# Designing an antibody against the CBM20 domain of DPE2

DPE2 is an Arabidopsis thaliana 4-alpha-glucanotransferase that processes maltose from starch breakdown. The target here was its CBM20 domain, at a site of beta strands and adjoining loops, and the binder was an antibody Fv with heavy (HC) and light (LC) variable domains.

Target sequence: SDQDDSVVVQFKICCPDIGEGTSVYVLGTPEKLGNWKVENGLRLNYVDDSIWEADCLIPKADFPIKYRYCKVQKEDSIGFESGGNRELSLHSIGSKQEYIVMSDGLFRAMPWRG

Starting design: VH: QVQLQESGPGLVKPSETLSLTCTVSGFIPSIPDIHWVRQAPGKGLEWLGVIDFLGHPYYNTPFTSRLTISVDTSKNQFSLKLSSVTAADTAVYYCARQPSLPLSHWGQGTLVTVSS VL: EIVLTQSPDFQSVTPKEKVTITCRASQSVGLGLHWYQQKPDQSPKLLIKHIRILMSGIPSRFSGSGSGTDFTLTINSLEAEDAATYYCQQESDLSLTFGQGTKLEIK

Folding the sequences together gives this model.
Amino acid sequence: SDQDDSVVVQFKICCPDIGEGTSVYVLGTPEKLGNWKVENGLRLNYVDDSIWEADCLIPKADFPIKYRYCKVQKEDSIGFESGGNRELSLHSIGSKQEYIVMSDGLFRAMPWRG
Amino acid sequence: QVQLQESGPGLVKPSETLSLTCTVSGFIPSIPDIHWVRQAPGKGLEWLGVIDFLGHPYYNTPFTSRLTISVDTSKNQFSLKLSSVTAADTAVYYCARQPSLPLSHWGQGTLVTVSS
Amino acid sequence: EIVLTQSPDFQSVTPKEKVTITCRASQSVGLGLHWYQQKPDQSPKLLIKHIRILMSGIPSRFSGSGSGTDFTLTINSLEAEDAATYYCQQESDLSLTFGQGTKLEIK
């Protein structure tokens, strides 16, 4: 099933000042991003220099996707980034793309955006 | 900057238990998934299993009866125990982690010789 | 279990020639096929992920191709430093397996 018509999406975020015991996740509309439920979300791996990333195999049928980054401390405390949902559609990436990097910059920590 | 280092005794007697530790050093804010892979001298890579960040191990089928993988989260130490070893278990043992899906970060490996 | 069979097991090659290594899976592995290089007395190094995506720092002479069950690693113009053993690896589901390896030596 995941071997059929899918795209690999790399989610990449800079999340500075994160404390010990905290992980970064991506939650979003597709099942592979947990359908917004942290227990099924995509856990990112810490690389270095405050960078967190993971590859995720998402069926083309699940696009367009909406998603957000969140901080999860011991799976009980969830802190979503501020701002609106991030989005990715297949129209913007072409039908032949198999691998997409979403370099989403900084985790949006401010509760409002003036 | 995040580094993996395997350690343990280099020699284990037949029928005893092989015990190894993988230590994760450098700043790492959350526990990674850690895979164990071995390589007998002159042979290929053989995946043994993985322990996820919740402490749940998953083992390659031939090893399910002999292999235990565990984590001590207070020390960022991952352990492998393989019971009832024979000369066929002589190998270089690696730990590896994935900041993405494939295994992009590997320790240097530690040779374990099973001999009387 | 998904078995990966590489071909050839061993190849002695001349610098600057094109080298092709194949990996055949017993079942379809989708995009979950990766390639590693291992030089003597070193840990394996991830070269290519998801069939054709080169890892950062890997020379452009390396490329990957294939789909379904049949995959290829190509070295377009072999250099002496490319003498190593190459492995394919699959990650469909929770199990991982490696191919048996292909050793390249310089003539």

All structures and binding effects described here were predicted, not measured. Numbering runs sequentially along each chain, and residues without an HC or LC label belong to the target. Each round mutated the current lead, initially the starting design, and was judged against it.

## Round 1: HC S30->D

HC S30, in CDR-H1, rested against S23 and hydrogen-bonded to it. With aspartate there, the design was expected to be a far weaker binder and was dropped. Its pose was too uncertain to show why.

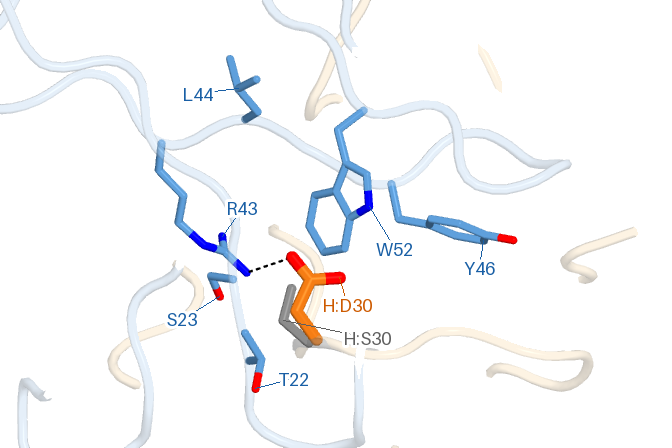
HC S30->D near S23, R43 and W52, with the old side chain gray, the new one orange and target residues blue. Only one of the repeated predictions is pictured each time, with dashes for its possible hydrogen bonds; the description keeps to bonds found in a majority of the models.

## Round 2: LC L31->N

In CDR-L1, LC L31 lay against V8 and L57. Asparagine was expected to give a weaker binder, so leucine stayed. No reliable pose emerged, but a polar amide would plausibly suit those hydrophobic neighbors poorly.

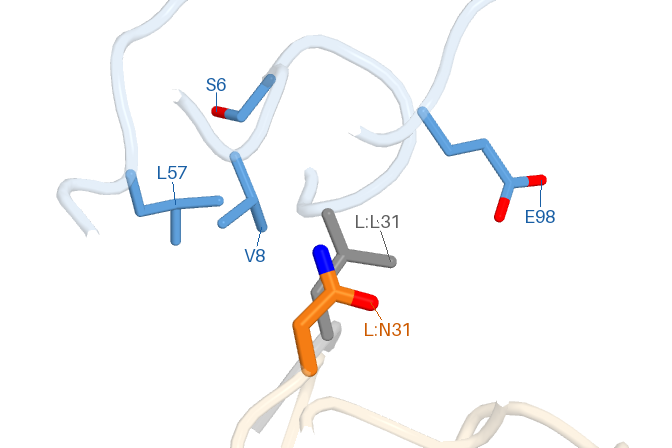
LC L31->N beside S6, V8, L57 and E98.

## Round 3: HC L54->F + LC G30->H

HC L54 in CDR-H2 only grazed E75, as LC G30 in CDR-L1 did Q3. Predicted binding was about the same, and neither mutation was kept.

The phenylalanine packed against E75, and the histidine hydrogen-bonded to Q3 and D4. Meanwhile, S23 lost its bond to HC S30 and met HC F53 instead, so gains and losses may have cancelled.

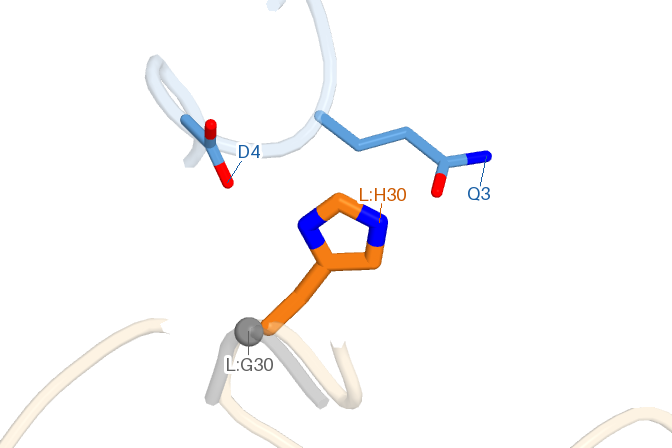
LC G30->H with Q3 and D4.

## Round 4: HC F53->Y

HC F53, in CDR-H2, leaned on R43. The tyrosine variant was expected to be a comparable binder, leaving the current lead in place.

The ring still met R43. New hydrogen bonds to V47 and D48 appeared elsewhere, perhaps offset by the loss of HC D33's salt bridge to R43 and HC S30's hold on S23.

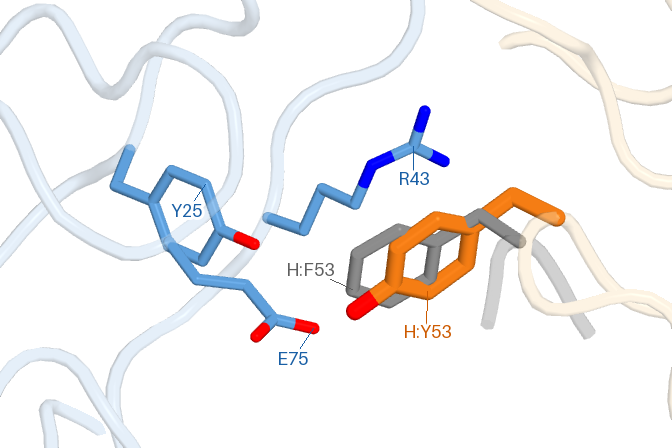
HC F53->Y among Y25, R43 and E75.

## Round 5: LC G32->L

LC G32, in CDR-L1, had no consistent contact with the target. Leucine was expected to make a stronger binder, and this design became the current lead. The new side chain reached L57, probably burying hydrophobic surface that glycine had left uncovered.

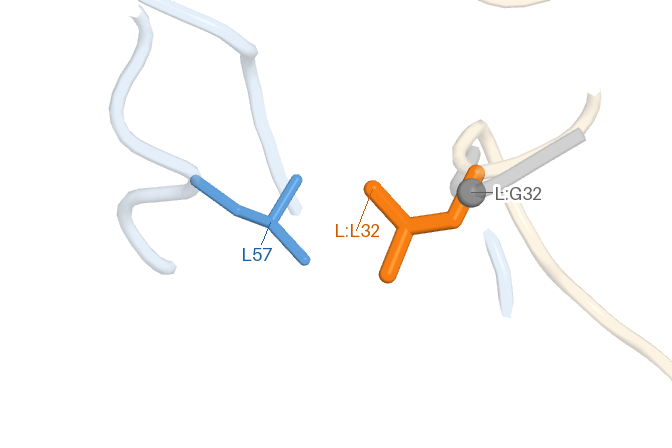
LC G32->L next to L57.

## Round 6: HC P29->W

HC P29, in CDR-H1, nestled against I18, Y46 and W52, with a backbone hydrogen bond to G21. The prediction was a probably weaker binder, and proline was retained.

Tryptophan preserved those contacts and added G19, E20 and T22, but HC S30 lost its hydrogen bonds to S23 and R43. The bulky ring may have unsettled its neighbor.

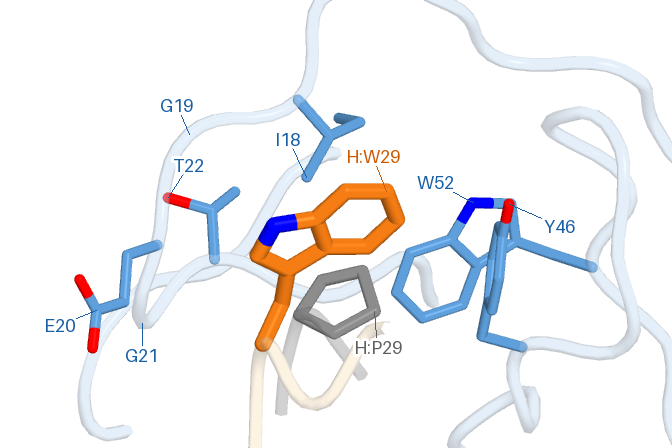
HC P29->W with I18, G21, Y46 and W52.

## Round 7: LC R52->Y

LC R52, in CDR-L2, formed a salt bridge with E98. Expected to be a weaker binder, the variant was set aside. Tyrosine merely brushed E98 and Y99, suggesting that the positive charge was what mattered beside this acidic residue.

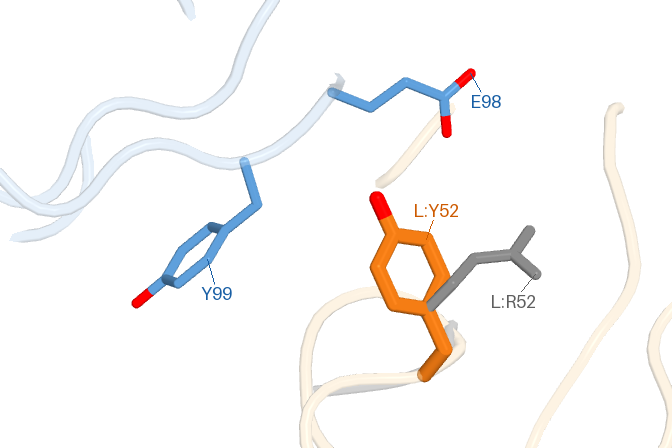
LC R52->Y near E98 and Y99.

## Round 8: HC P99->L

In CDR-H3, HC P99 sat against N45. Leucine left predicted binding essentially unchanged and was not adopted.

It made a backbone hydrogen bond to N45 and touched V47. However, HC P29 let go of I18 and HC S30 lost its bond to R43, possibly erasing the benefit.

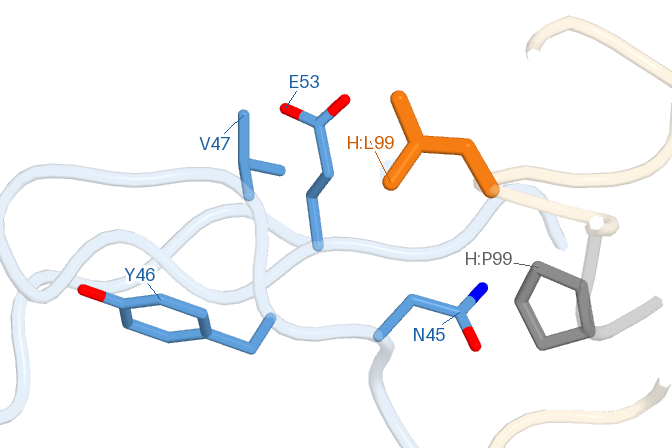
HC P99->L near N45, V47 and E53, with the old binder overlaid on the new pose.

## Round 9: LC I53->Q

LC I53, in CDR-L2, packed against Y99. Glutamine was expected, with some doubt, to give a weaker binder and was discarded. It still reached Y99, but its polar tip may have been a poorer partner for the ring. HC S30 also lost its hydrogen bond to S23.

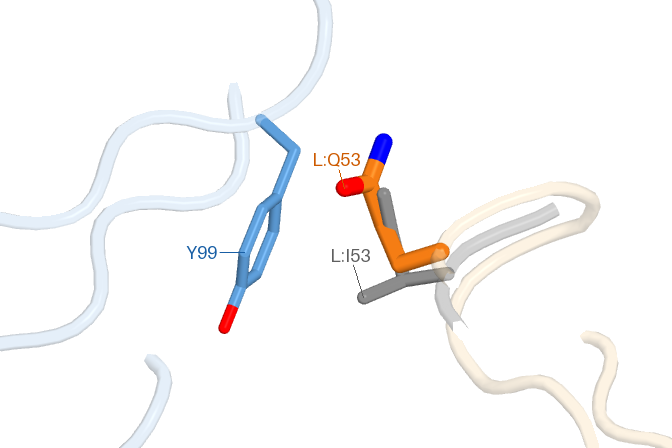
LC I53->Q beside Y99.

## Round 10: HC P57->T + LC I53->V

HC P57, in CDR-H2, had no lasting target contact, while LC I53 met Y99. The double mutant was expected to be a slightly stronger binder and took over as the current lead.

Threonine likewise found no steady partner, and valine kept a nonpolar contact with Y99. The contacts did not explain the gain, and neither mutation was tested alone.

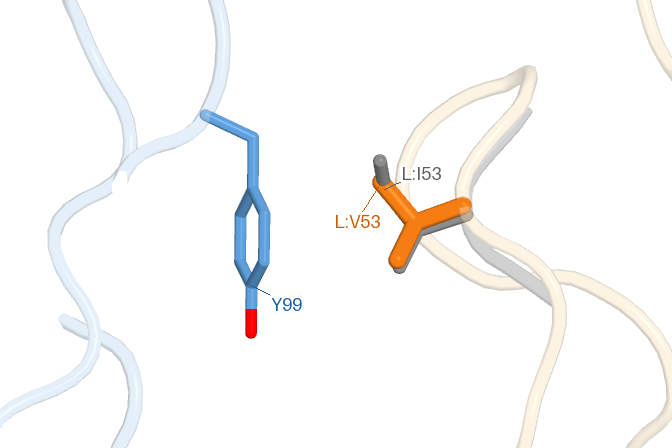
LC I53->V beside Y99.

## Round 11: HC S30->D + HC F53->Y

These mutations returned together, at a point when HC S30 touched S23 and HC F53 touched R43. A similar binder was expected, so the current lead stood.

Aspartate formed a salt bridge with R43 and a hydrogen bond to S23, while tyrosine bonded to the backbone of K74. The ring's departure from R43 may have helped accommodate aspartate, although the current lead had also changed since round 1.

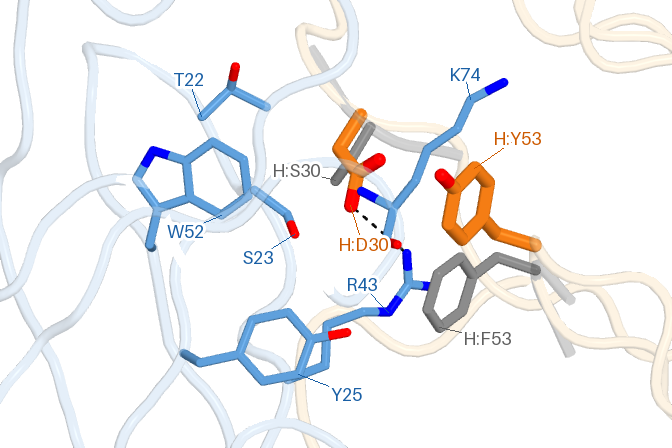
HC S30->D + HC F53->Y with S23, R43, W52 and K74.

## Round 12: HC P99->I

In the current lead, HC P99 made a backbone hydrogen bond to N45. The isoleucine design was expected to be a stronger binder and was carried forward.

It kept that bond and packed against E53, though HC L101 lost contact with D55. Since leucine had brought no gain, shape probably mattered more than hydrophobicity alone: isoleucine branches closer to the backbone.

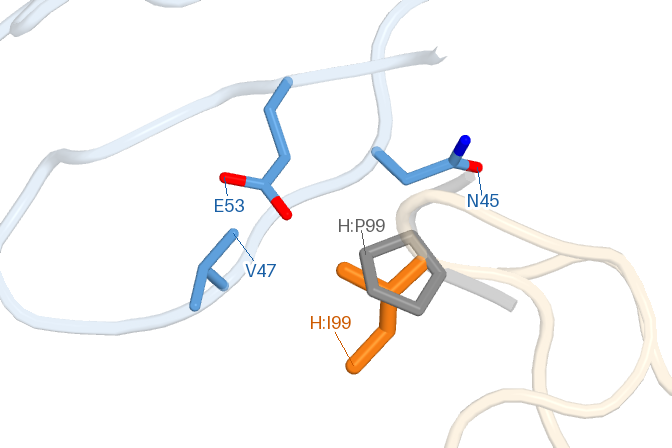
HC P99->I among N45, V47 and E53.

## Round 13: LC V29->Y

LC V29, in CDR-L1, made no regular contact with the target. A far weaker binder was expected with tyrosine, so valine remained.

The ring only skimmed D2 and Q3, while LC L31 lost V7 and HC S30 traded its bond to R43 for one to S23. Valine may have supported the loop's shape in a way the larger ring could not.

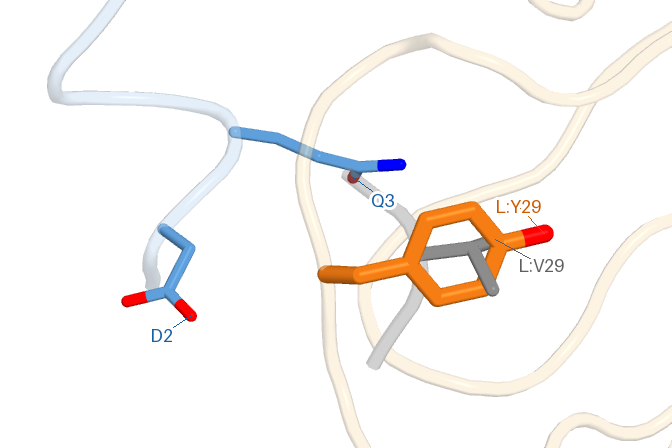
LC V29->Y near D2 and Q3.

## Round 14: HC L54->R + LC G30->N

Neither HC L54 nor LC G30 consistently touched the target in the current lead. The pair was expected to yield about as strong a binder and was not kept.

Arginine grazed Y25, V38 and E39, and asparagine lay against D2 and L57. HC S100 gained hydrogen bonds to Q10 and E53, but HC I99 shifted from E53 to V47, perhaps an even trade.

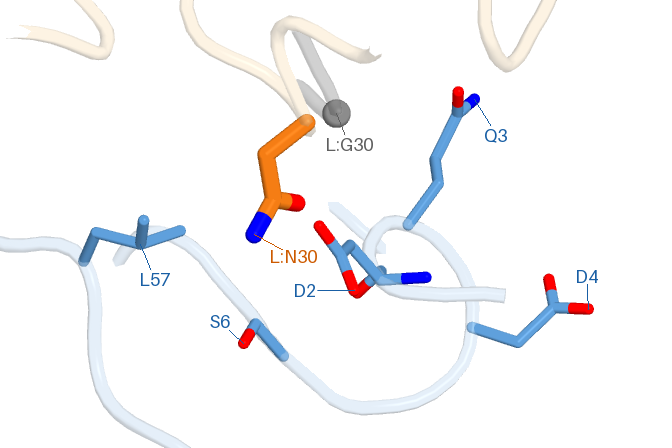
LC G30->N with D2, Q3 and L57.

## Round 15: HC I31->P + HC S100->G

HC I31, in CDR-H1, bonded through its backbone to R43, while HC S100, in CDR-H3, lightly touched Q10, E53, A54 and D55. This design was expected to be a far weaker binder and was rejected.

Proline kept the R43 bond and glycine bonded to the D55 backbone, but HC F27 lost Y46 and HC P29 lost I18 and G21. Proline may have distorted one loop, or glycine loosened the other; their effects could not be separated.

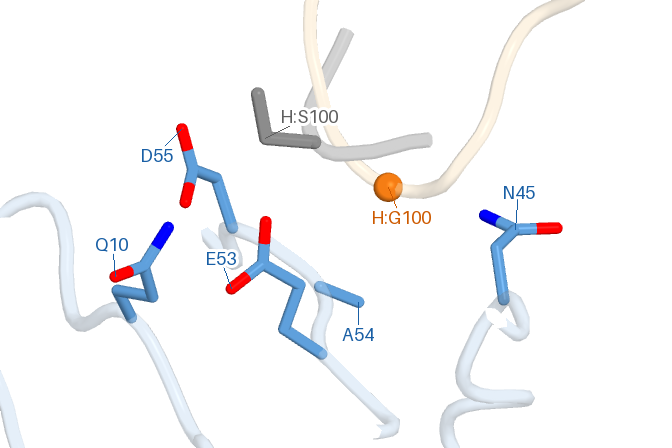
HC S100->G near Q10, E53, A54 and D55.

## The final design

The best design came from round 12 and carried HC P57->T + HC P99->I + LC G32->L + LC I53->V. It was expected to be a far stronger binder than the starting design, and its interface was modelled with moderate confidence.

Final design: VH: QVQLQESGPGLVKPSETLSLTCTVSGFIPSIPDIHWVRQAPGKGLEWLGVIDFLGHTYYNTPFTSRLTISVDTSKNQFSLKLSSVTAADTAVYYCARQISLPLSHWGQGTLVTVSS VL: EIVLTQSPDFQSVTPKEKVTITCRASQSVGLLLHWYQQKPDQSPKLLIKHIRVLMSGIPSRFSGSGSGTDFTLTINSLEAEDAATYYCQQESDLSLTFGQGTKLEIK

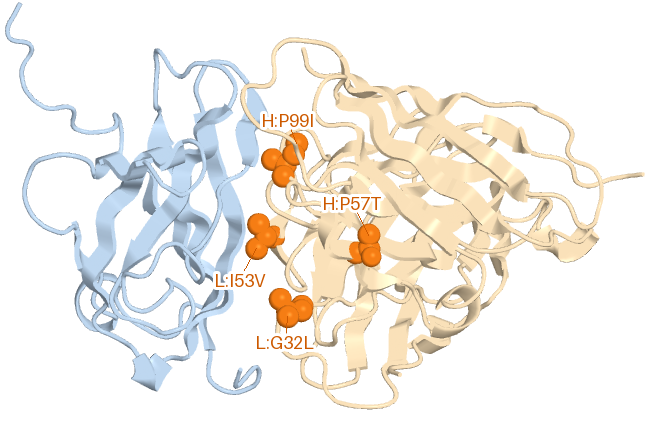
The final complex, with the target pale blue, the binder pale orange and the mutated side chains as orange spheres.

## What this target wants from a binder

On the heavy chain, the predictions favored preserving CDR-H1, with aromatic HC F27 on Y46 and compact HC P29 against I18, Y46 and W52. R43 was held by acidic HC D33, the HC F53 ring and hydrogen bonds from HC S30 and HC I31. In CDR-H3, HC R97 bonded to the Y46 backbone, and beta-branched HC I99 was preferred beside N45 and E53.

On the light chain, they favored aliphatic side chains at the hydrophobic patches: LC L31 on V7 and V8, LC L32 on L57 and LC V53 on Y99. The nearby acids had complementary partners, with LC K49 and LC H50 at D55 and positively charged LC R52 at E98.

The predictions argued against bulky rings in place of LC V29 and probably HC P29, polar amides in place of LC L31 and probably LC V53, and losing the charge of LC R52. They also disfavored HC S30->D alone and the pair HC I31->P + HC S100->G. Extra contacts generally brought no predicted gain when established ones, especially in CDR-H1, were lost in exchange.